# A minibinder against a Micromonospora PqqD family protein

The surface covered by this 77-residue minibinder, on a PqqD family protein from Micromonospora, ran from a strand edge across a hydrophobic patch between helices to an acidic rim. Nothing was measured: all structures and effects on binding were computed.

Target sequence: MTRRVDVTSAVPSVRLDARLRRVGGELIVAGPDHEKAHGREPLTLSYTAEVIFRGIDGSRSLDRISDLVAADFEIPAEEIVDDVVELIDELVHAGVVEYLS

Starting binder: MSEEERKKIVEEVRKILKKAVKEVKKELKNSKYPSLRFLDVWAPVSEILEELAKENGLDEEAKEELRKAVIKFIKED

Co-folded model of the target and the binder:
Amino acid sequence: MTRRVDVTSAVPSVRLDARLRRVGGELIVAGPDHEKAHGREPLTLSYTAEVIFRGIDGSRSLDRISDLVAADFEIPAEEIVDDVVELIDELVHAGVVEYLS
Amino acid sequence: MSEEERKKIVEEVRKILKKAVKEVKKELKNSKYPSLRFLDVWAPVSEILEELAKENGLDEEAKEELRKAVIKFIKED
Repeated sequence: MTRRVDVTSAVPSVRLDARLRRVGGELIVAGPDHEKAHGREPLTLSYTAEVIFRGIDGSRSLDRISDLVAADFEIPAEEIVDDVVELIDELVHAGVVEYLS
Repeated sequence: MSEEERKKIVEEVRKILKKAVKEVKKELKNSKYPSLRFLDVWAPVSEILEELAKENGLDEEAKEELRKAVIKFIKED
């Protein structure tokens, strides 16, 4: 197994203690309240960020999520994979998502 | 539609899409929401592309040509 597979083959999952709410048609996601003491702020997801977020089901790799999102937007996956990685990393930092290992 | 008319229409649509990319990028710089560098530009501009293609009777070949152009415009600084 090469290390390159681990970057895009990682499987994210929405944490069970994540807080999700919809306000005015927008999805707001946050970690548990105690995470705020560490500078983790709630995130309001844009339409396109929500599409990526809904692709996270605890079984799909970053590559698979990128493929699904790219098909939805009719664009090659290589154009959007950096967006997917960036968002998911931000969600991990916010305490909303974790990688399964 | 003649080939000359098609080329003129595609060039006009291309110019409109280039301006749309610039305008969306400008709006995103002022946004307080986290923004996706590619998808947050692509999504609204691709909708404009679909509308313009329908209005002008452009076929799938012309639309794909314009999609490639938009991708290039998004990547430009």

Each trial mutated the template, meaning the best binder so far.

## The hydrophobic patch and its borders

In trial 1, changing leucine 39 to lysine and aspartate 40 to glutamate brought a large predicted loss of affinity. In the binder's second helix, Leu39 had nestled among target Thr48, Ile52, Phe73 and Ile80, while Asp40 hydrogen-bonded to target Ser46 and Thr48. The variant could not be placed reliably, perhaps because burying lysine's charge is costly.

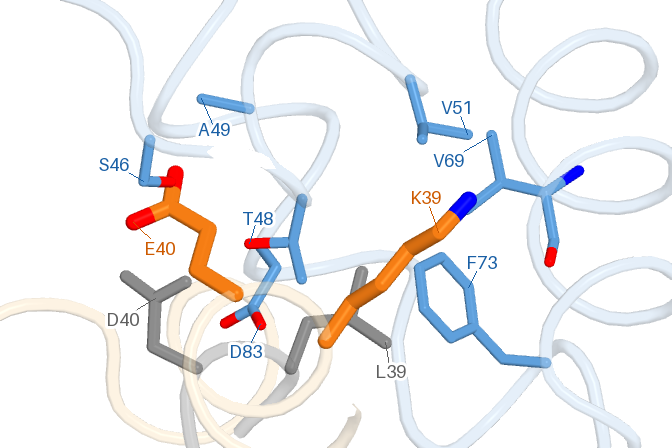
Leucine 39 to lysine and aspartate 40 to glutamate, overlaid on the template's pose near target Thr48 and Phe73, with old side chains gray, new ones orange and target residues blue. Only one of the repeated predictions is pictured each time, with dashes for its possible hydrogen bonds; the text counts only contacts that most of the models share.

Trial 2 changed leucine 36 to lysine, aspartate 40 to proline and isoleucine 71 to methionine, and the modelled hold was looser than the template's. Binder loop residue Leu36 had rested against target Thr48, Ala49, Ile52 and Asp83, whereas lysine only grazed Glu86. Proline lost the aspartate's hydrogen bonds, and in the third helix methionine traded target Ile75 and Glu79 for Pro76.

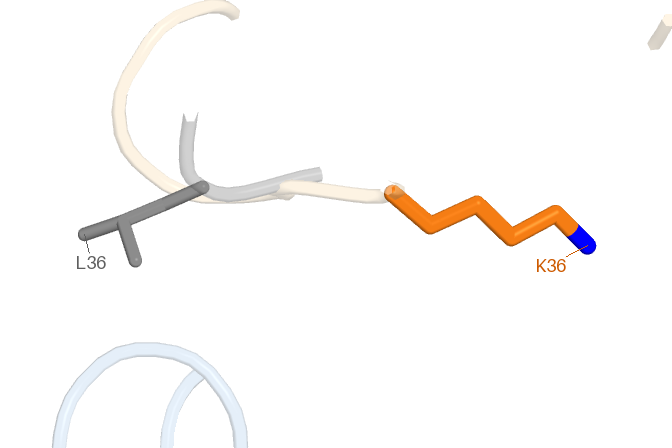
Leucine 36 to lysine, with the template overlaid on the new pose.

For trial 3, phenylalanine 38 to asparagine with isoleucine 71 to asparagine, the prediction was a large loss of affinity. Both original side chains had lain against target Ile75 and Glu79. Binder Asn38 hydrogen-bonded to the target's Glu79 backbone, but neither small polar replacement preserved the packing, and binder Trp42 lost its packing against target Phe73.

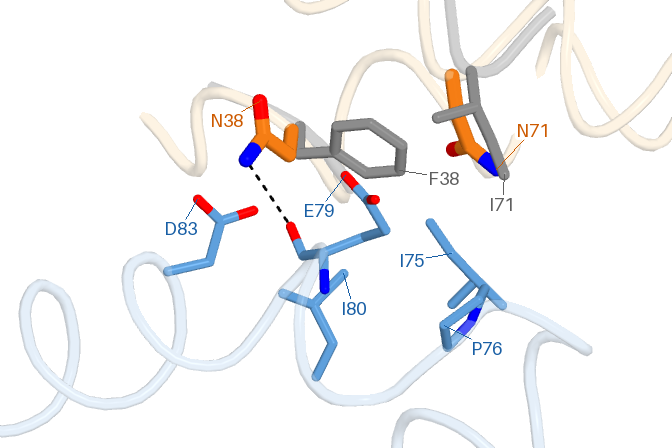
Phenylalanine 38 and isoleucine 71 to asparagine, near target Ile75 and Glu79.

The trial 4 variant, leucine 39 to tyrosine with aspartate 40 to arginine, showed greatly reduced predicted binding. No dependable pose emerged. Both replacements were bulkier and may have crowded the area around target Thr48, which both original residues had touched.

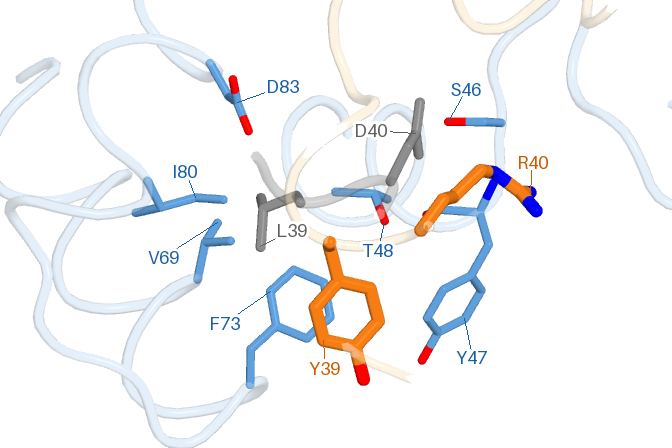
Leucine 39 to tyrosine and aspartate 40 to arginine, near target Thr48 and Phe73.

In trial 5, the sequence containing leucine 36 to proline and aspartate 40 to alanine was predicted to bind more tightly, and it became the template. Proline kept leucine's target partners, while alanine gave up the hydrogen bonds and only brushed target Thr48. These contacts did not explain the gain. Proline may have stiffened the loop, or removing a negative charge may have suited the acidic target.

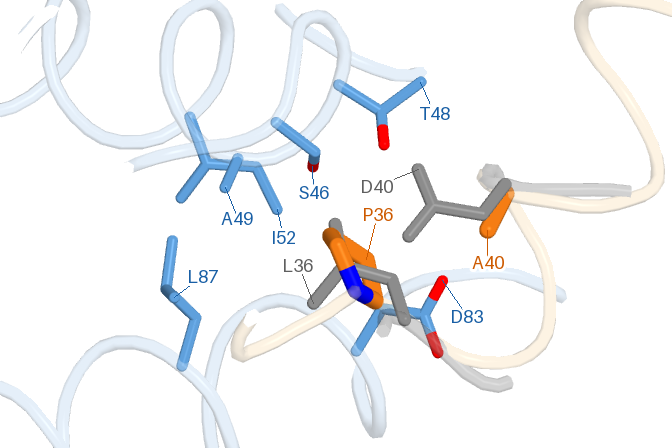
Leucine 36 to proline and aspartate 40 to alanine, near target Thr48, Ala49 and Ile52.

## The binder loop and neighboring helices

After trial 6 changed tyrosine 33 to leucine, alanine 43 to proline and glutamate 50 to leucine, computed affinity fell far below the template's. Binder Tyr33 had hydrogen-bonded to target Glu26, and binder Ala43 had touched target Phe73. The new pose was uncertain. Proline may have distorted the second helix, outweighing any relief of repulsion between binder Glu50 and target Glu74.

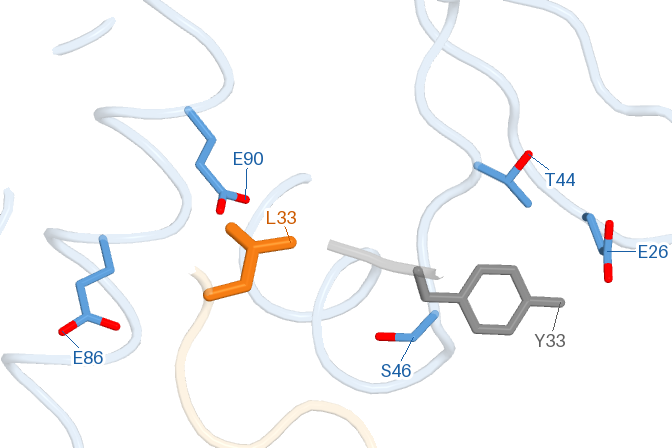
Tyrosine 33 to leucine, overlaid on the template's pose near target Glu26 and Thr44.

Trial 7 changed proline 34 to aspartate and proline 36 to arginine, leaving a much looser modelled hold. Aspartate only skimmed target Ser46, and arginine kept none of Pro36's packing. Binder Arg37 gained a salt bridge to target Glu90 but lost its backbone hydrogen bond to Asp83, and binder Tyr33 lost its bond to target Glu26, suggesting a displaced loop.

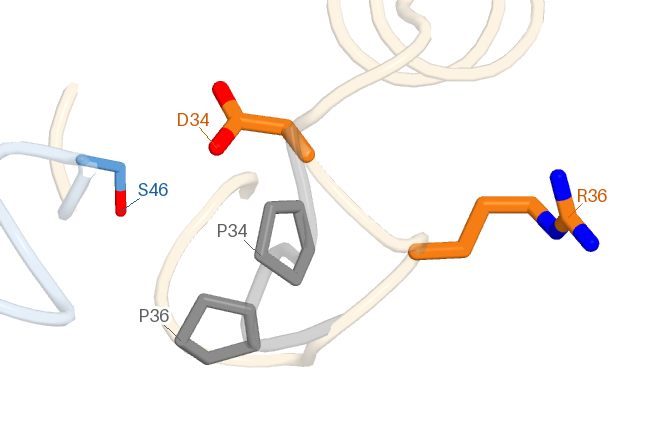
Proline 34 to aspartate and proline 36 to arginine near target Ser46, with the template overlaid on the new pose.

For trial 8, tyrosine 33 to proline, arginine 67 to methionine and lysine 75 to glutamate, the predicted outcome was a steep loss of affinity. Binder Arg67 and Lys75 had formed salt bridges with target Glu74 and Glu79, respectively. No trustworthy pose remained, plausibly because one charge was removed and the other reversed, though losing the tyrosine may also have mattered.

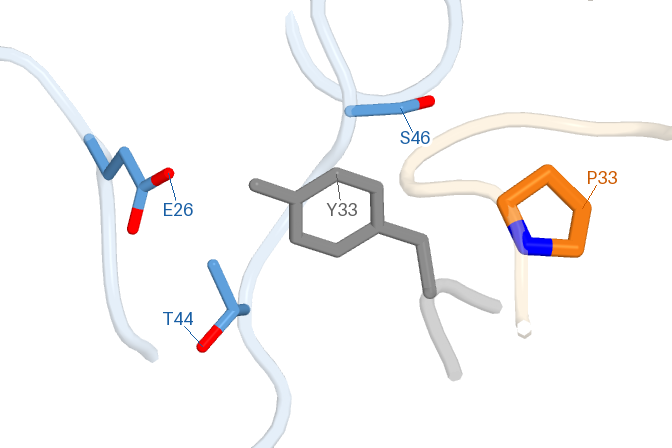
Tyrosine 33 to proline, overlaid on the template's pose near target Glu26, Thr44 and Ser46.

The trial 9 variant, with tyrosine 33 to histidine, phenylalanine 38 to alanine and glutamate 50 to glutamine, showed much weaker computed binding. Its placement was unresolved. Alanine was probably too small to cover target Ile75, Glu79 and Ile80 as phenylalanine had, but its effect could not be separated from the others.

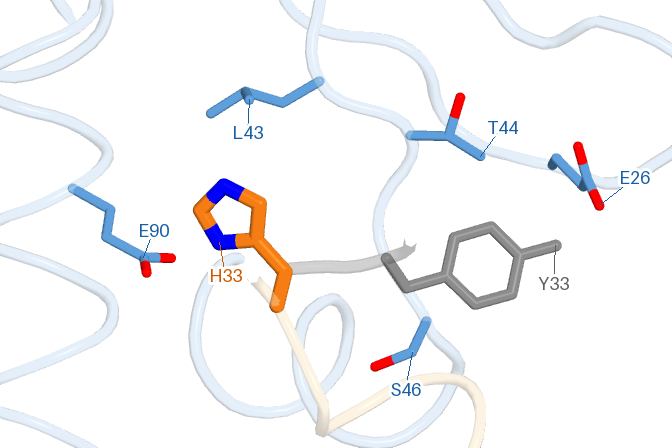
Tyrosine 33 to histidine, overlaid on the template's pose near target Glu26 and Thr44.

In trial 10, the sequence containing tyrosine 33 to serine and proline 36 to leucine was predicted to bind more loosely. Serine seemed too short to reach target Glu26, Thr44 and Ser46, the tyrosine's partners. The restored leucine kept most of proline's contacts but missed target Ile52.

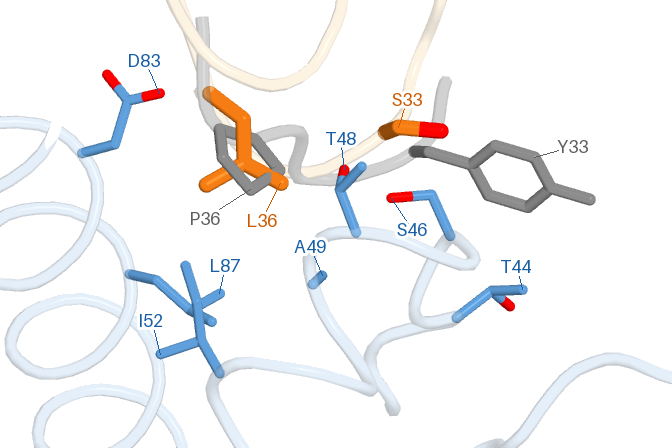
Tyrosine 33 to serine and proline 36 to leucine, near target Thr44, Thr48 and Ile52.

## The acidic rim and adjoining surface

After trial 11 changed the binder's alanine 43 to leucine and lysine 75 to leucine, expected affinity dropped sharply. The variant had no well-defined pose. Leucine may have been too large for alanine's place against target Phe73, and the other mutation removed the charge that had paired with target Glu79.

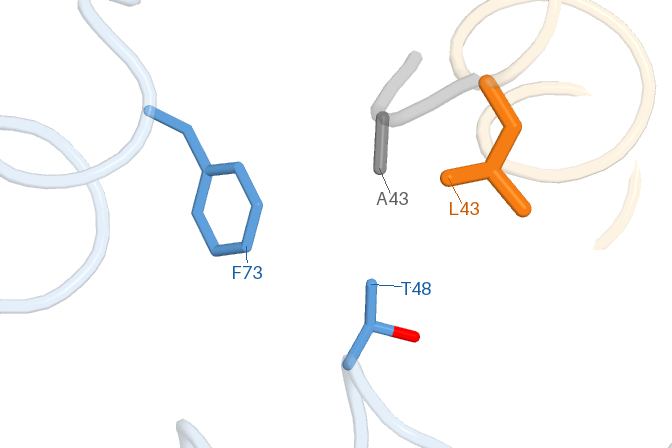
Alanine 43 to leucine, overlaid on the template's pose near target Thr48 and Phe73.

Trial 12 changed serine 35 to leucine, phenylalanine 38 to lysine and glutamate 51 to lysine, and the modelled hold was firmer. All three passed into the template. Where serine had only grazed target Ser46, leucine bonded to it through the backbone and lay against target Glu86, Leu87 and Glu90. Binder Lys38 exchanged phenylalanine's packing for packing against target Asp83 and a hydrogen bond to the Glu79 backbone. Binder position 51 made no lasting contact before or after, although added positive charge may have complemented the acidic surface.

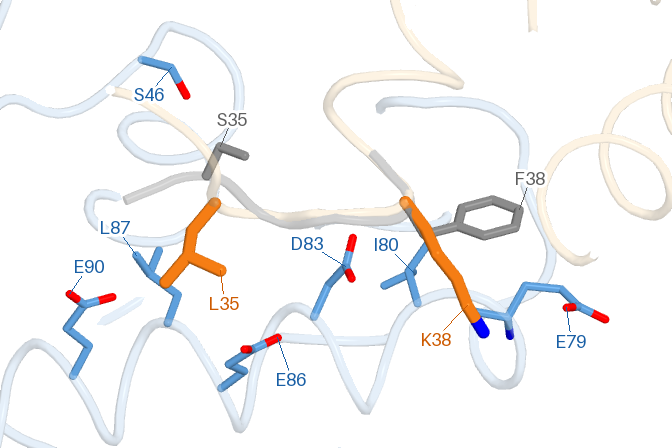
Serine 35 to leucine and phenylalanine 38 to lysine, near target Glu79, Asp83 and Leu87.

For trial 13, proline 36 to glutamate with alanine 43 to glycine, a large loss of affinity was predicted. No convincing pose was found. Glutamate would have brought negative charge to a largely nonpolar site beside target Asp83, while glycine removed the methyl group that had met target Phe73.

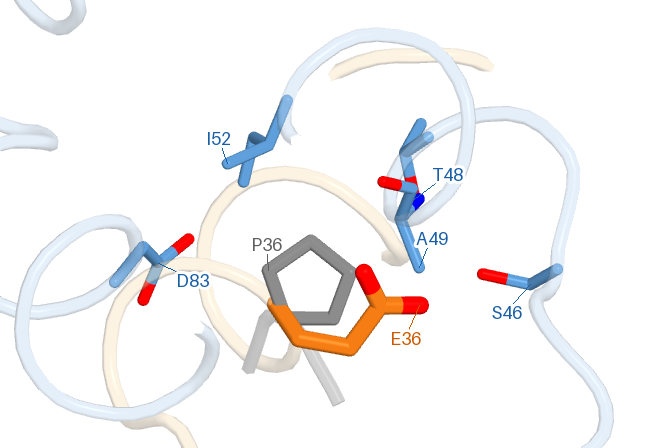
Proline 36 to glutamate, overlaid on the template's pose near target Ile52 and Asp83.

The trial 14 variant, with lysine 38 to leucine, leucine 39 to isoleucine and glutamate 50 to arginine, showed reduced predicted binding. Binder Leu38 lost the hydrogen bond to target Glu79, and binder Ile39 gained packing against target Asp83 but lost Ile52, suggesting that side-chain shape mattered. Arginine removed the like-charge pairing with target Glu74 without finding a stable partner.

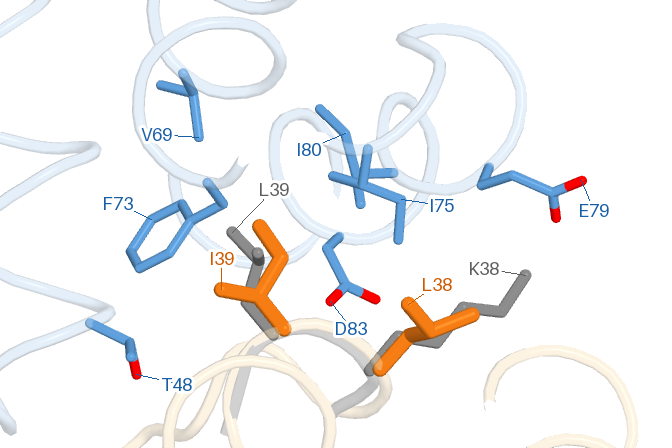
Lysine 38 to leucine and leucine 39 to isoleucine, near target Phe73, Glu79 and Asp83.

In trial 15, the sequence containing lysine 38 to arginine and arginine 67 to glutamate was computed to bind far more loosely. Binder Arg38 formed a salt bridge with target Glu79, but the bridge from binder position 67 to target Glu74 vanished, as did binder Trp42's packing against target Phe73. The charge reversal may have unsettled that side of the interface.

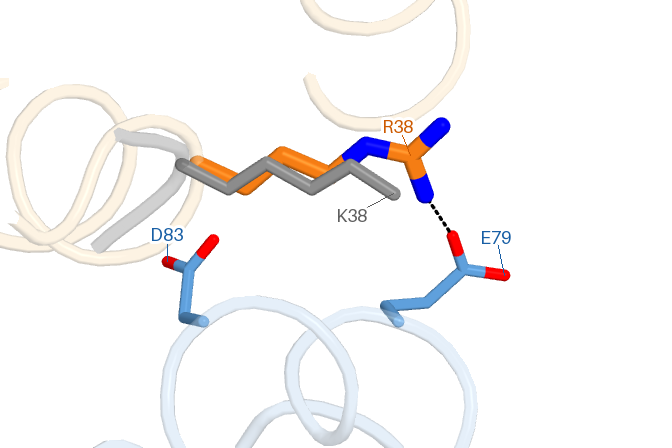
Lysine 38 to arginine, near target Glu79 and Asp83.

## The strand edge

After trial 16 changed tyrosine 33 to lysine and proline 34 to valine, the binder gained predicted affinity, and both mutations were kept. In this template the tyrosine had rested only against target Thr44; lysine also reached Ser46 and formed a salt bridge with Glu26. Proline had lacked a steady partner, whereas valine settled against target Leu43, Leu45, Leu87 and Glu90 and paired backbone to backbone with Thr44 and Ser46. Valine's amide hydrogen, which proline lacks, probably helped that pairing. Binder Leu35 meanwhile gave up its bond to target Ser46 and its packing against Glu86 and Leu87.

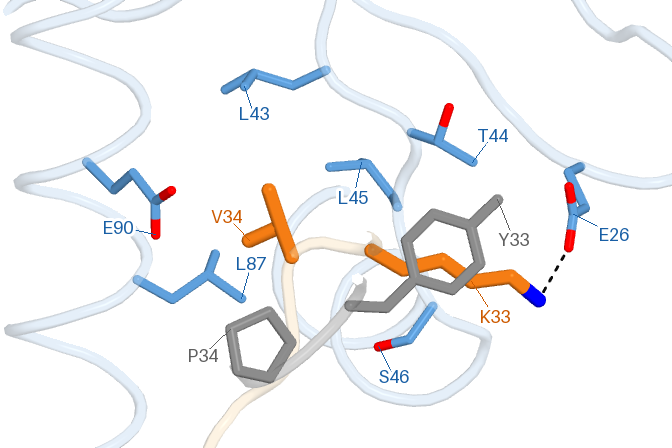
Tyrosine 33 to lysine and proline 34 to valine near target Glu26, Thr44 and Leu45, with the template overlaid on the new pose.

## The whole interface

The best design combined the mutations of trials 5, 12 and 16. It was predicted to bind far better than the starting binder, with a confidently modelled interface.

Final binder: MSEEERKKIVEEVRKILKKAVKEVKKELKNSKKVLPRKLAVWAPVSEILEKLAKENGLDEEAKEELRKAVIKFIKED

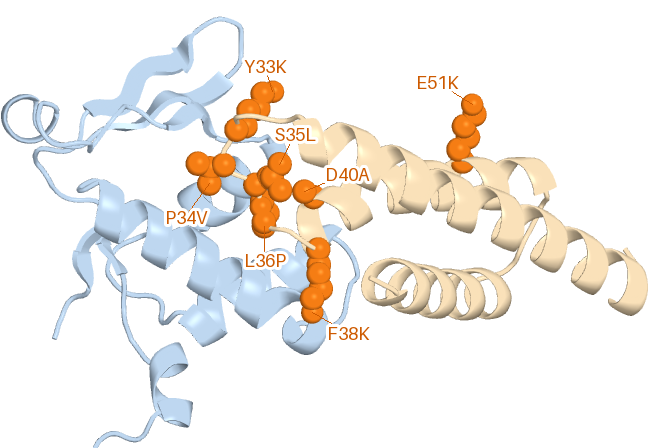
The final complex, with the target pale blue, the binder pale orange and side chains that differ from the start as orange spheres.

Every trial combined mutations, so preferences at single positions remained inferences. Along the target's strands, the predictions favored a long, positive side chain at binder position 33 and a compact hydrophobic one with a free backbone amide at 34. Over the hydrophobic patch, they favored binder Pro36, Leu39 and small alanines at 40 and 43. Binder Trp42, never mutated, bonded to the target's Phe73 backbone.

At the acidic rim, the favored binder offered Lys38, Arg67 and Lys75, nonpolar packing from Ile71, and backbone hydrogen bonds from positions 37 to 39 to target Asp83. The predictions disfavored variants with charge at binder positions 36 or 39, extra bulk at 39 or 43, proline or glycine at 43, or loss of the third helix's positive charges at 67 and 75.